The chemical problem at this site is how to cover two different surfaces with one binder. One is a helical face rich in charged and polar side chains, which are costly to take out of water unless they find new partners. The other is an N-terminal loop that offers an aromatic ring and backbone groups.

The target is a STAS domain-containing protein from Planctomycetota: MANEFATLQLVQNGETTIVNFLDCENLDQINIAACREQITEIVQRNQTKTLSFEMSNVHLIPSGMLGLLASLRDIVSKIRILNPSDDVREVLEITKLNQIFDVRDEVVP

The starting binder is a nanobody, numbered sequentially along its chain: QVQLQESGGGLVQAGGSLRLSCAASGNIRGIYSRGWYRQAPGKEREFVAAIFASGSTKYADSVKGRFTISRDNAKNTVYLQMNSLKPEDTAVYYCASLFDDYWGQGTQVTVSS

Here is the predicted structure of the unmutated complex.
């Protein structure tokens, strides 16, 4: 696999699109600019209305990544956070981003 | 379905130039970021150059200053201009999408000394 630029894996296609960060547990290692490029192409390809991020593996989410996710409201109708860890959930509550994102716990295919 | 088709490969003398083309067809919505990879006999496939939807580019160190990647959105085609070619540039060159794992069949570039 030569896709060294991909930071997200597509889990589910369609108007409700689900992605994950592969086996990356600490999102401070993610290149934000590359991630934005990938997300934009995913949304355009799938005509995404709800973009869901499966985060059961994620333990650390930096402010830059939170800013990126919040900015996606410009291109999708809903941003969903699936299965966040207790640490990530606390960050979303402290930053009040839990009022902006649709935070859920559910089985992902 | 997306098809990527390379063209422009061939035999060239060292110091010469070639331009590779990568035409995309099919359901190409959202397939703007593309790159070039190459594989020499007995070696692993390696990254050469990439162009993102934003227009930002990246190059492998071995080709910086000699190769230029560009895109013509009206033709859905990405180009690789290869100048000052060396025998070590000899390889099969593949076009690929950067995020969707679509690959061309490859085009042979052979640089003779």
């Amino acid at each position: 696999m030569a896709n060294e630029f991909a930071t997200l894996q597509l889990v589910q296609n369609g108007e409700t699109t689900i992605v994950n960060f592969l086996d990356c547990e600490n999102l401070d290692q993610i290149n934000i600019a590359a991630c934005r490029e990938q997300i934009t192409e995913i949304v355009q390809r799938n005509q995404t209305k709800t973009l869901s991020f499966e985060m059961s593996n994620v333990h650390l989410i930096p402010s830059g990544m939170l800013g990126l996710l919040a900015s996606l409201r410009d291109i999708v109708s809903k941003i969903r956070i699936l299965n966040p860890s207790d640490d990530v959930r606390e960050v979303l509550e402290i930053t009040k981003l839990n009022q902006i994102f649709d935070v859920r716990d559910e089985v992902v295919p | 379905q997306v098809q990527l088709q390379e063209s422009g490969g061939g035999l060239v003398q060292a110091g010469g130039s070639l331009r590779l083309s990568c035409a995309a067809s099919g359901n190409i919505r959202g397939i703007y970021s593309r790159g070039w990879y190459r594989q020499a006999p007995g070696k692993e496939r390696e990254f050469v150059a990439a162009i993102f939807a934003s227009g930002s580019t990246k190059y492998a160190d071995s080709v910086k200053g000699r190769f230029t990647i560009s895109r013509d959105n009206a033709k859905n085609t990405v180009y690789l201009q290869m100048n000052s070619l060396k025998p070590e540039d000899t390889a099969v060159y593949y076009c690929a999408s950067l995020f969707d794992d679509y690959w061309g069949q490859g085009t042979q570039v052979t640089v003779s000394s």

All structures and binding changes here come from computer prediction, and none has been measured.

In the starting model, the binder's CDR1 runs beside target E41 and R45, and its CDR2 meets target E37. Target F5, in the loop, sits among binder F47, A50, F52, K58, L98 and F99. Each design is built on the current lead and compared with it, beginning with this starting sequence.

Swapping F to P at position 52 is predicted to be unfavorable for binding. In CDR2, F52 lies against target F5 and E37, linking loop and helix. Proline removes the aromatic ring and constrains the backbone, either of which could explain why the design has no dependable pose.

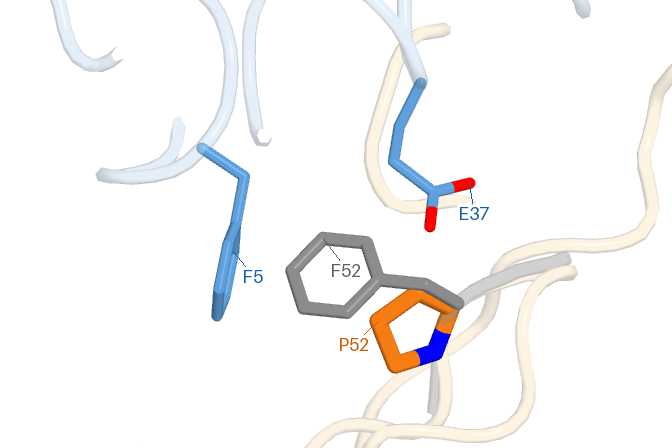
F to P at position 52 near target F5 and E37, with the old side chain gray, the new one orange and target residues blue, as in all the close-ups. Only one of the repeated predictions is pictured each time, with dashes for its possible hydrogen bonds; the text follows the consensus of the predictions, so the two can differ.

L to Y at position 98 is a strongly affinity-reducing swap in the prediction. This CDR3 leucine rests against target F5. Tyrosine is longer and carries a hydroxyl, so it may fit the space poorly, though the binder's placement is too uncertain to show that.

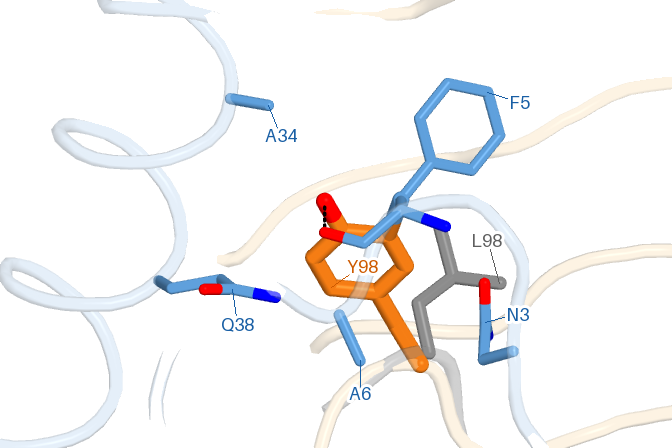
L to Y at position 98, with target N3, F5, A6, A34 and Q38.

With S to R at position 33, the binder is expected to hold the target much less tightly. S33, in CDR1, hydrogen bonds to target E41 through both backbone and side chain. Arginine complements glutamate in charge, but no reliable complex emerges. It is probably too long for a spot where serine already reaches.

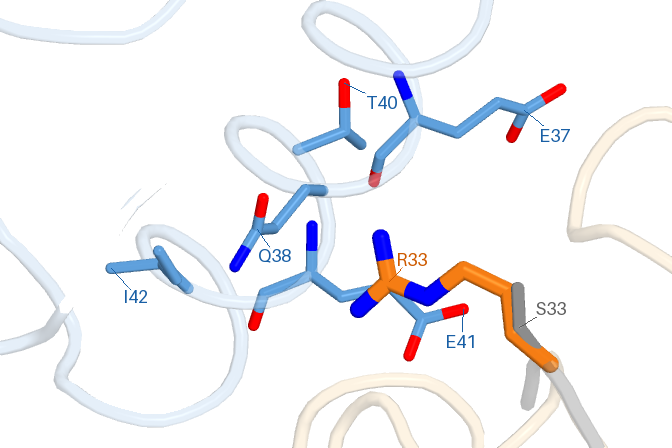
S to R at position 33, overlaid on the earlier pose beside target E37, Q38, T40, E41 and I42.

Carrying S to R at position 33 together with L to H at position 98, the binder forms a far weaker predicted interaction than the current lead. Both the serine that bonds to target E41 and the leucine beside target F5 are replaced, and the pose is unresolved. Arginine alone causes a large drop, so this says little about histidine.

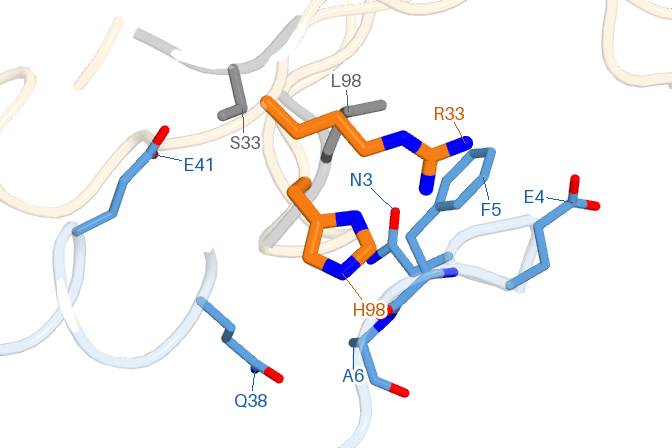
L to H at position 98 and S to R at position 33, overlaid on the earlier pose near target N3, F5, Q38 and E41.

For S to P at position 54, predicted binding deteriorates sharply. This CDR2 serine uses its backbone and side chain to hydrogen bond with target E37. Proline has neither a hydroxyl nor a backbone NH, and its rigidity may distort the loop. The model gives no trustworthy arrangement.

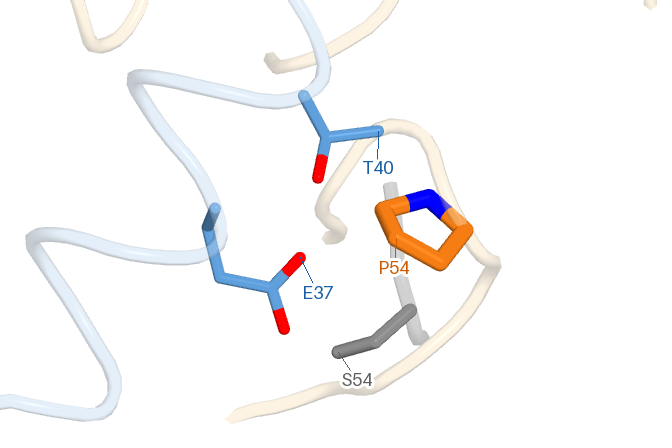
S to P at position 54, with target E37 and T40.

Combining Y to L at position 32 with S to G at position 54 is computed to be favorable, and this design becomes the current lead. In CDR1, Y32 only grazes target E41 and Q44, and L32 similarly grazes E41 and R45. G54 gives up the serine's bonds to E37 and has no consistent contact of its own.

The gains appear nearby. The backbone of binder I31 now bonds to target Q44, binder A53 rests against E41, and binder S56 bonds to E37. Meanwhile, target R45 loses its backbone bond from binder N27 and its packing with I31. A smaller residue at 32 and a flexible glycine may let the loops settle differently, but neither swap can be credited separately.

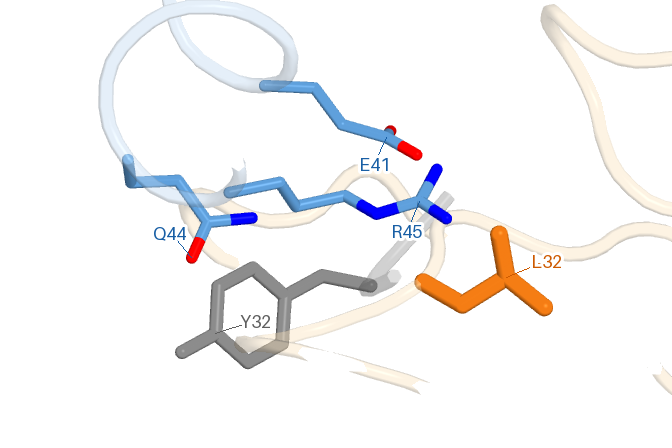
Y to L at position 32, with target E41, Q44 and R45.

On this new lead, F to L at position 52 is a swap predicted to reduce affinity greatly. Leucine is still hydrophobic, but lacks the broad, flat face that F52 presents to target F5 and E37, and no convincing pose is found. Taken with proline, this suggests that the ring's shape matters.

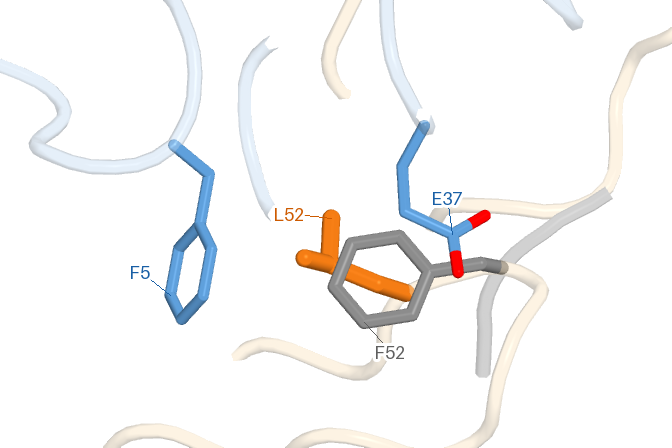
F to L at position 52, with target F5 and E37.

With F to L at position 52 plus D to L at position 100, the binder is expected to bind far less avidly. In the lead, D100 of CDR3 sits near the like charge of target E41 but also forms a salt bridge with R45. Leucine would remove both the repulsion and the attraction. The pose is uncertain, and since the swap at 52 is so costly alone, the effect at 100 remains unknown.

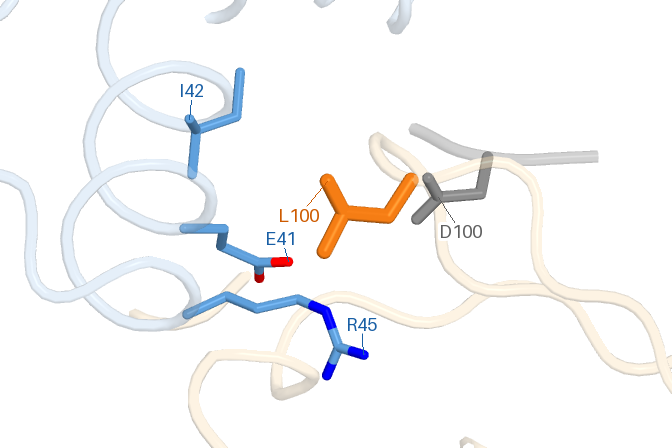
D to L at position 100, with target E41, I42 and R45.

Carrying S to N at position 56, the binder makes a stronger predicted interaction and takes over as the current lead. This CDR2 position hydrogen bonds to target E37 both before and after. Asparagine's amide reaches farther and may meet the carboxylate at a better angle, although the contacts alone do not explain the gain.

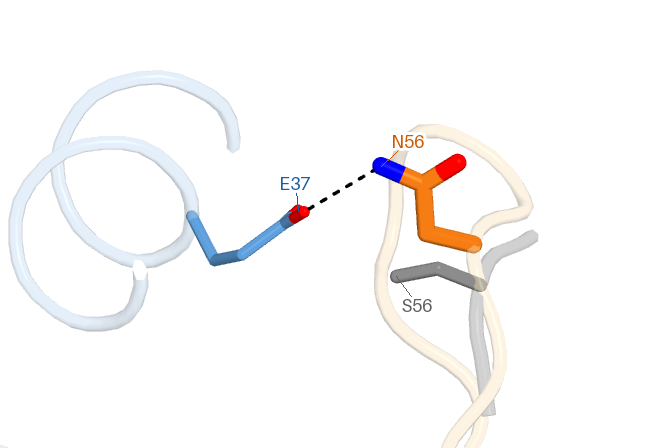
S to N at position 56, with target E37.

For F to I at position 99, modelled binding falls steeply relative to that lead. F99, in CDR3, spans target F5 and A6 in the loop and E37, Q38 and E41 in the helix. The shorter, branched isoleucine probably cannot cover this surface, and the binder finds no settled position.

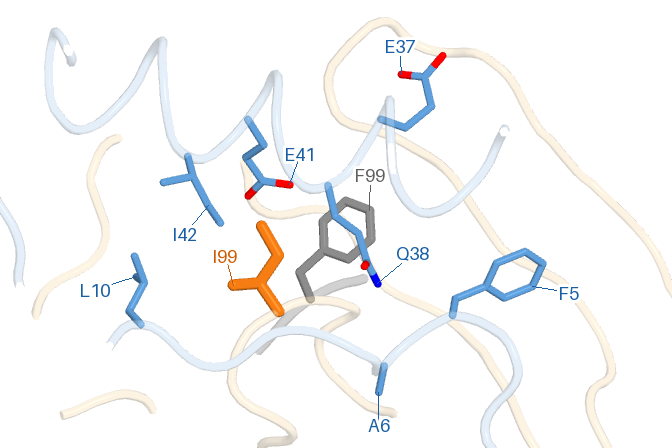
F to I at position 99, with target F5, A6, E37, Q38 and E41 among the surrounding residues.

Pairing S to D at position 97 with F to N at position 99 is predicted to be very unfavorable. In the lead, the backbone of S97 in CDR3 bonds to target N3. This design adds a charge there and replaces the wide ring of F99 with a small amide. With two swaps and no reliable structure, the loss cannot be apportioned.

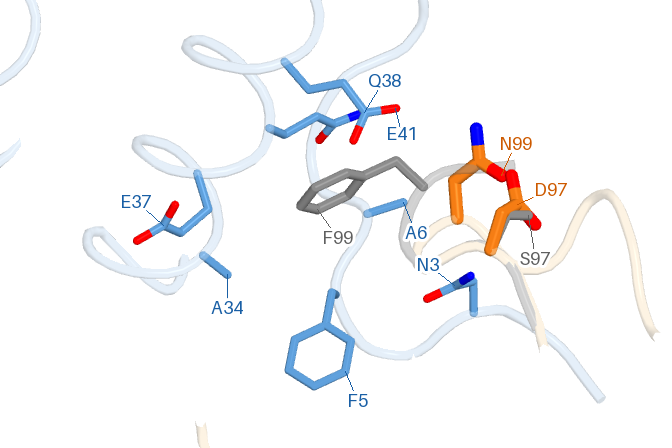
F to N at position 99 and S to D at position 97, overlaid on the earlier pose near target N3, F5, E37, Q38 and E41.

F to Y at position 52 is an affinity-reducing swap in the model. Tyrosine keeps the contacts with target F5 and E37, but the backbone bond from binder S97 to target N3 disappears. The extra hydroxyl may shift the fit enough to disturb the target's loop. The penalty is smaller than for leucine on the previous lead.

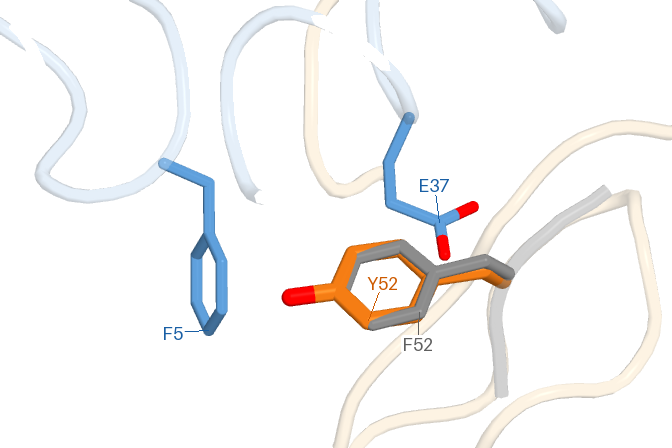
F to Y at position 52, with target F5 and E37.

With F to L at position 99, the binder is predicted to grip the target much less well. Leucine still touches target Q38 and E41 but loses F5, A6 and E37, and new packing between binder N56 and E37 does not compensate. The ring's value appears to lie in reaching loop and helix at once.

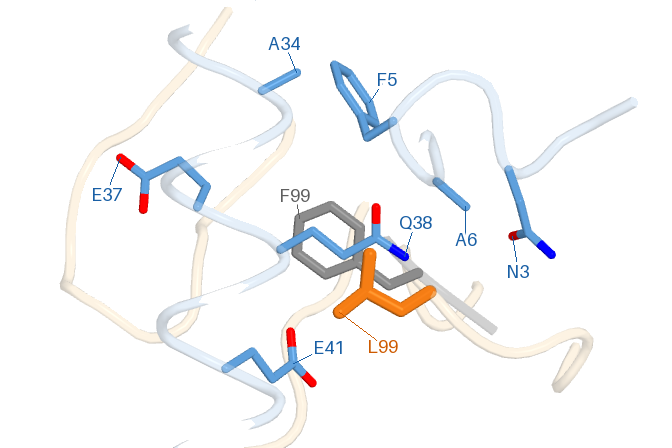
F to L at position 99, with target N3, F5, A6, A34, E37, Q38 and E41.

Carrying G to S at position 54 and F to Q at position 99, the binder forms a much weaker computed interaction than the current lead. Where G54 only brushes target T40, serine regains a hydrogen bond to E37. Q99 bonds to Q38 and lies against Q38 and E41, but no longer reaches F5, A6 or E37. The backbone bond from binder R29 to target R45 also goes. The new hydrogen bonds apparently do not offset these losses, though neither swap is tested alone.

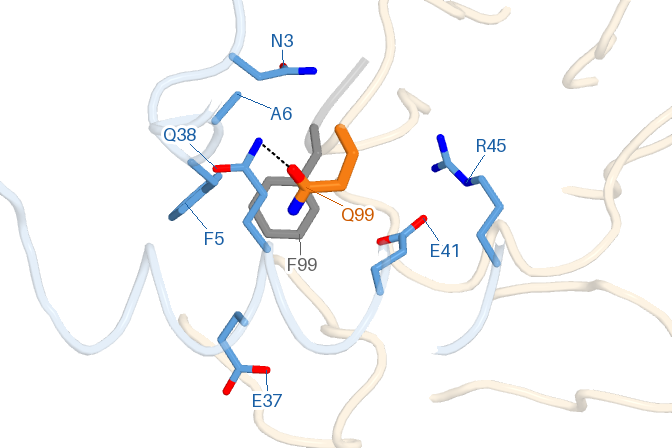
F to Q at position 99, with target N3, F5, A6, E37, Q38, E41 and R45.

For N to M at position 56, predicted binding worsens greatly. Methionine lies against target E37 but cannot donate the hydrogen bond that asparagine or serine does. The backbone of binder G54 picks up a bond to E37, while the backbone bonds from binder I31 to target Q44 and from binder S97 to target N3 are lost. This position seems to need a polar donor.

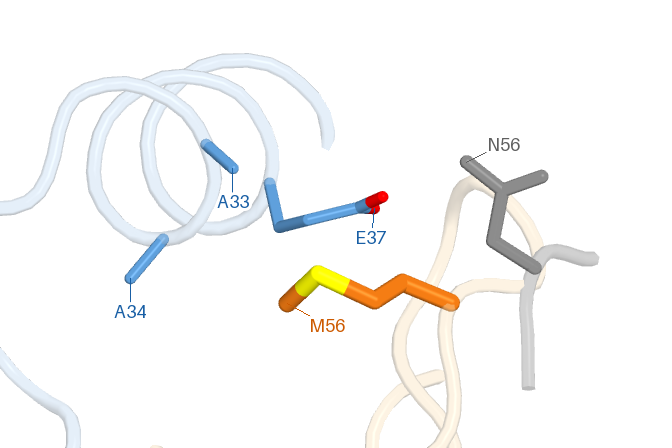
N to M at position 56, with target A33, A34 and E37.

Swapping F to T at position 99 is computed to be highly unfavorable. Threonine is small, branched and polar, with little prospect of spanning target F5, A6, E37, Q38 and E41 as the ring does. No credible pose results, in keeping with a need for broad coverage here.

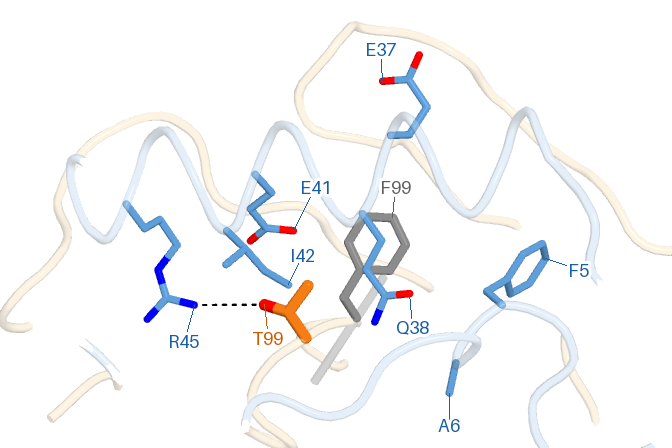
F to T at position 99, with target F5, A6, E37, Q38, E41, I42 and R45.

L to F at position 32 is predicted to be a strongly affinity-reducing swap. Both side chains make only glancing contact with target E41 and R45. Yet binder R29 and I31 lose their backbone bonds to R45 and Q44, and binder A53 comes away from E41. The ring may act indirectly, by changing how CDR1 and its neighbors sit.

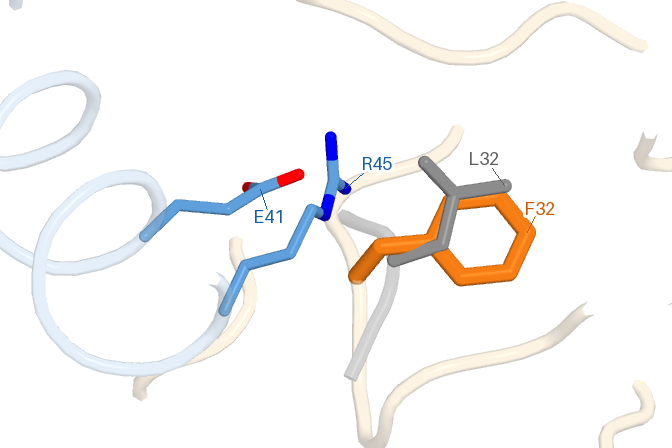
L to F at position 32, with target E41 and R45.

With I to L at position 31 and L to Y at position 32, the binder is expected to bind much more loosely. Position 31 loses its backbone bond to target Q44 and just skims E41 and R45, while Y32 skims E41 and Q44. The backbone bond to R45 moves from binder R29 to G30, and framework W103 meets target A2. This fits the idea that a ring at 32 rearranges CDR1, but the swap at 31 could also contribute.

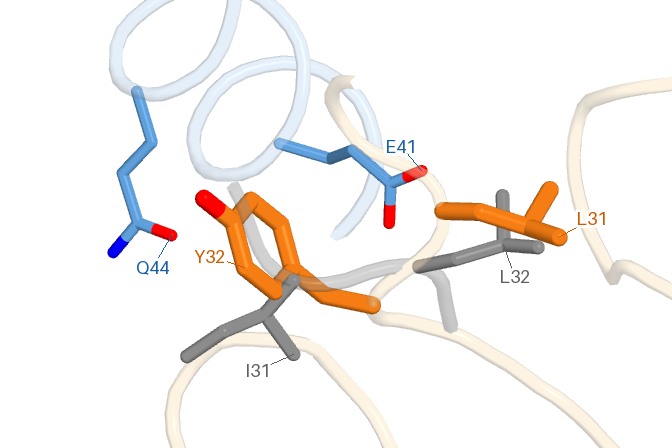
I to L at position 31 and L to Y at position 32, with the old binder overlaid on the new pose near target E41 and Q44.

Carrying S to N at position 97, the binder has a far weaker modelled interaction than the current lead. S97 bonds to target N3 through its backbone, which asparagine could in principle do too, so the contacts do not explain the result. The larger side chain may unsettle CDR3, but the pose is too doubtful to tell.

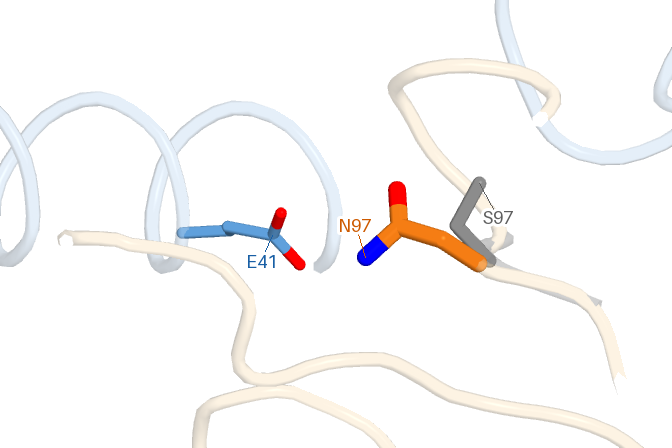
S to N at position 97, overlaid on the earlier pose near target E41.

The best design overall carries Y to L at position 32, S to G at position 54 and S to N at position 56. It is predicted to bind far better than the start, with moderate confidence in the modelled interface.

Its sequence is: QVQLQESGGGLVQAGGSLRLSCAASGNIRGILSRGWYRQAPGKEREFVAAIFAGGNTKYADSVKGRFTISRDNAKNTVYLQMNSLKPEDTAVYYCASLFDDYWGQGTQVTVSS

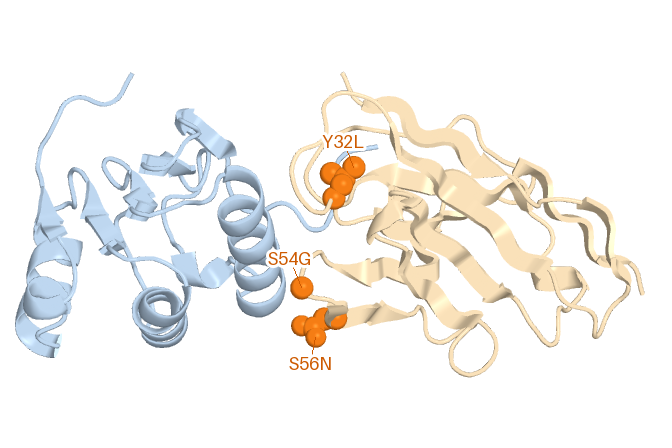
The whole final complex, with the target pale blue, the binder pale orange and the side chains that differ from the start as orange spheres.

For this target, the predictions favor phenylalanine at binder positions 52 and 99, each joining target F5 to the helix, with L98, F47 and K58 also surrounding F5. They favor short hydrogen bond donors for the glutamates: S33 for target E41 and N56 for target E37. Binder backbone groups supply much of the rest, with R29 bonding to target R45, I31 to Q44, and S97, L98 and D100 to N3. D100 also pairs with R45, though its value is never isolated.

Leucine at 32 and glycine at 54 are favored as a pair, probably for how they let the loops sit. The predictions argue against replacing either phenylalanine, even with another hydrophobic residue, and against larger side chains at 33, 97 and 98. They also disfavor a ring at 32, proline at 54 and a nonpolar side chain at 56.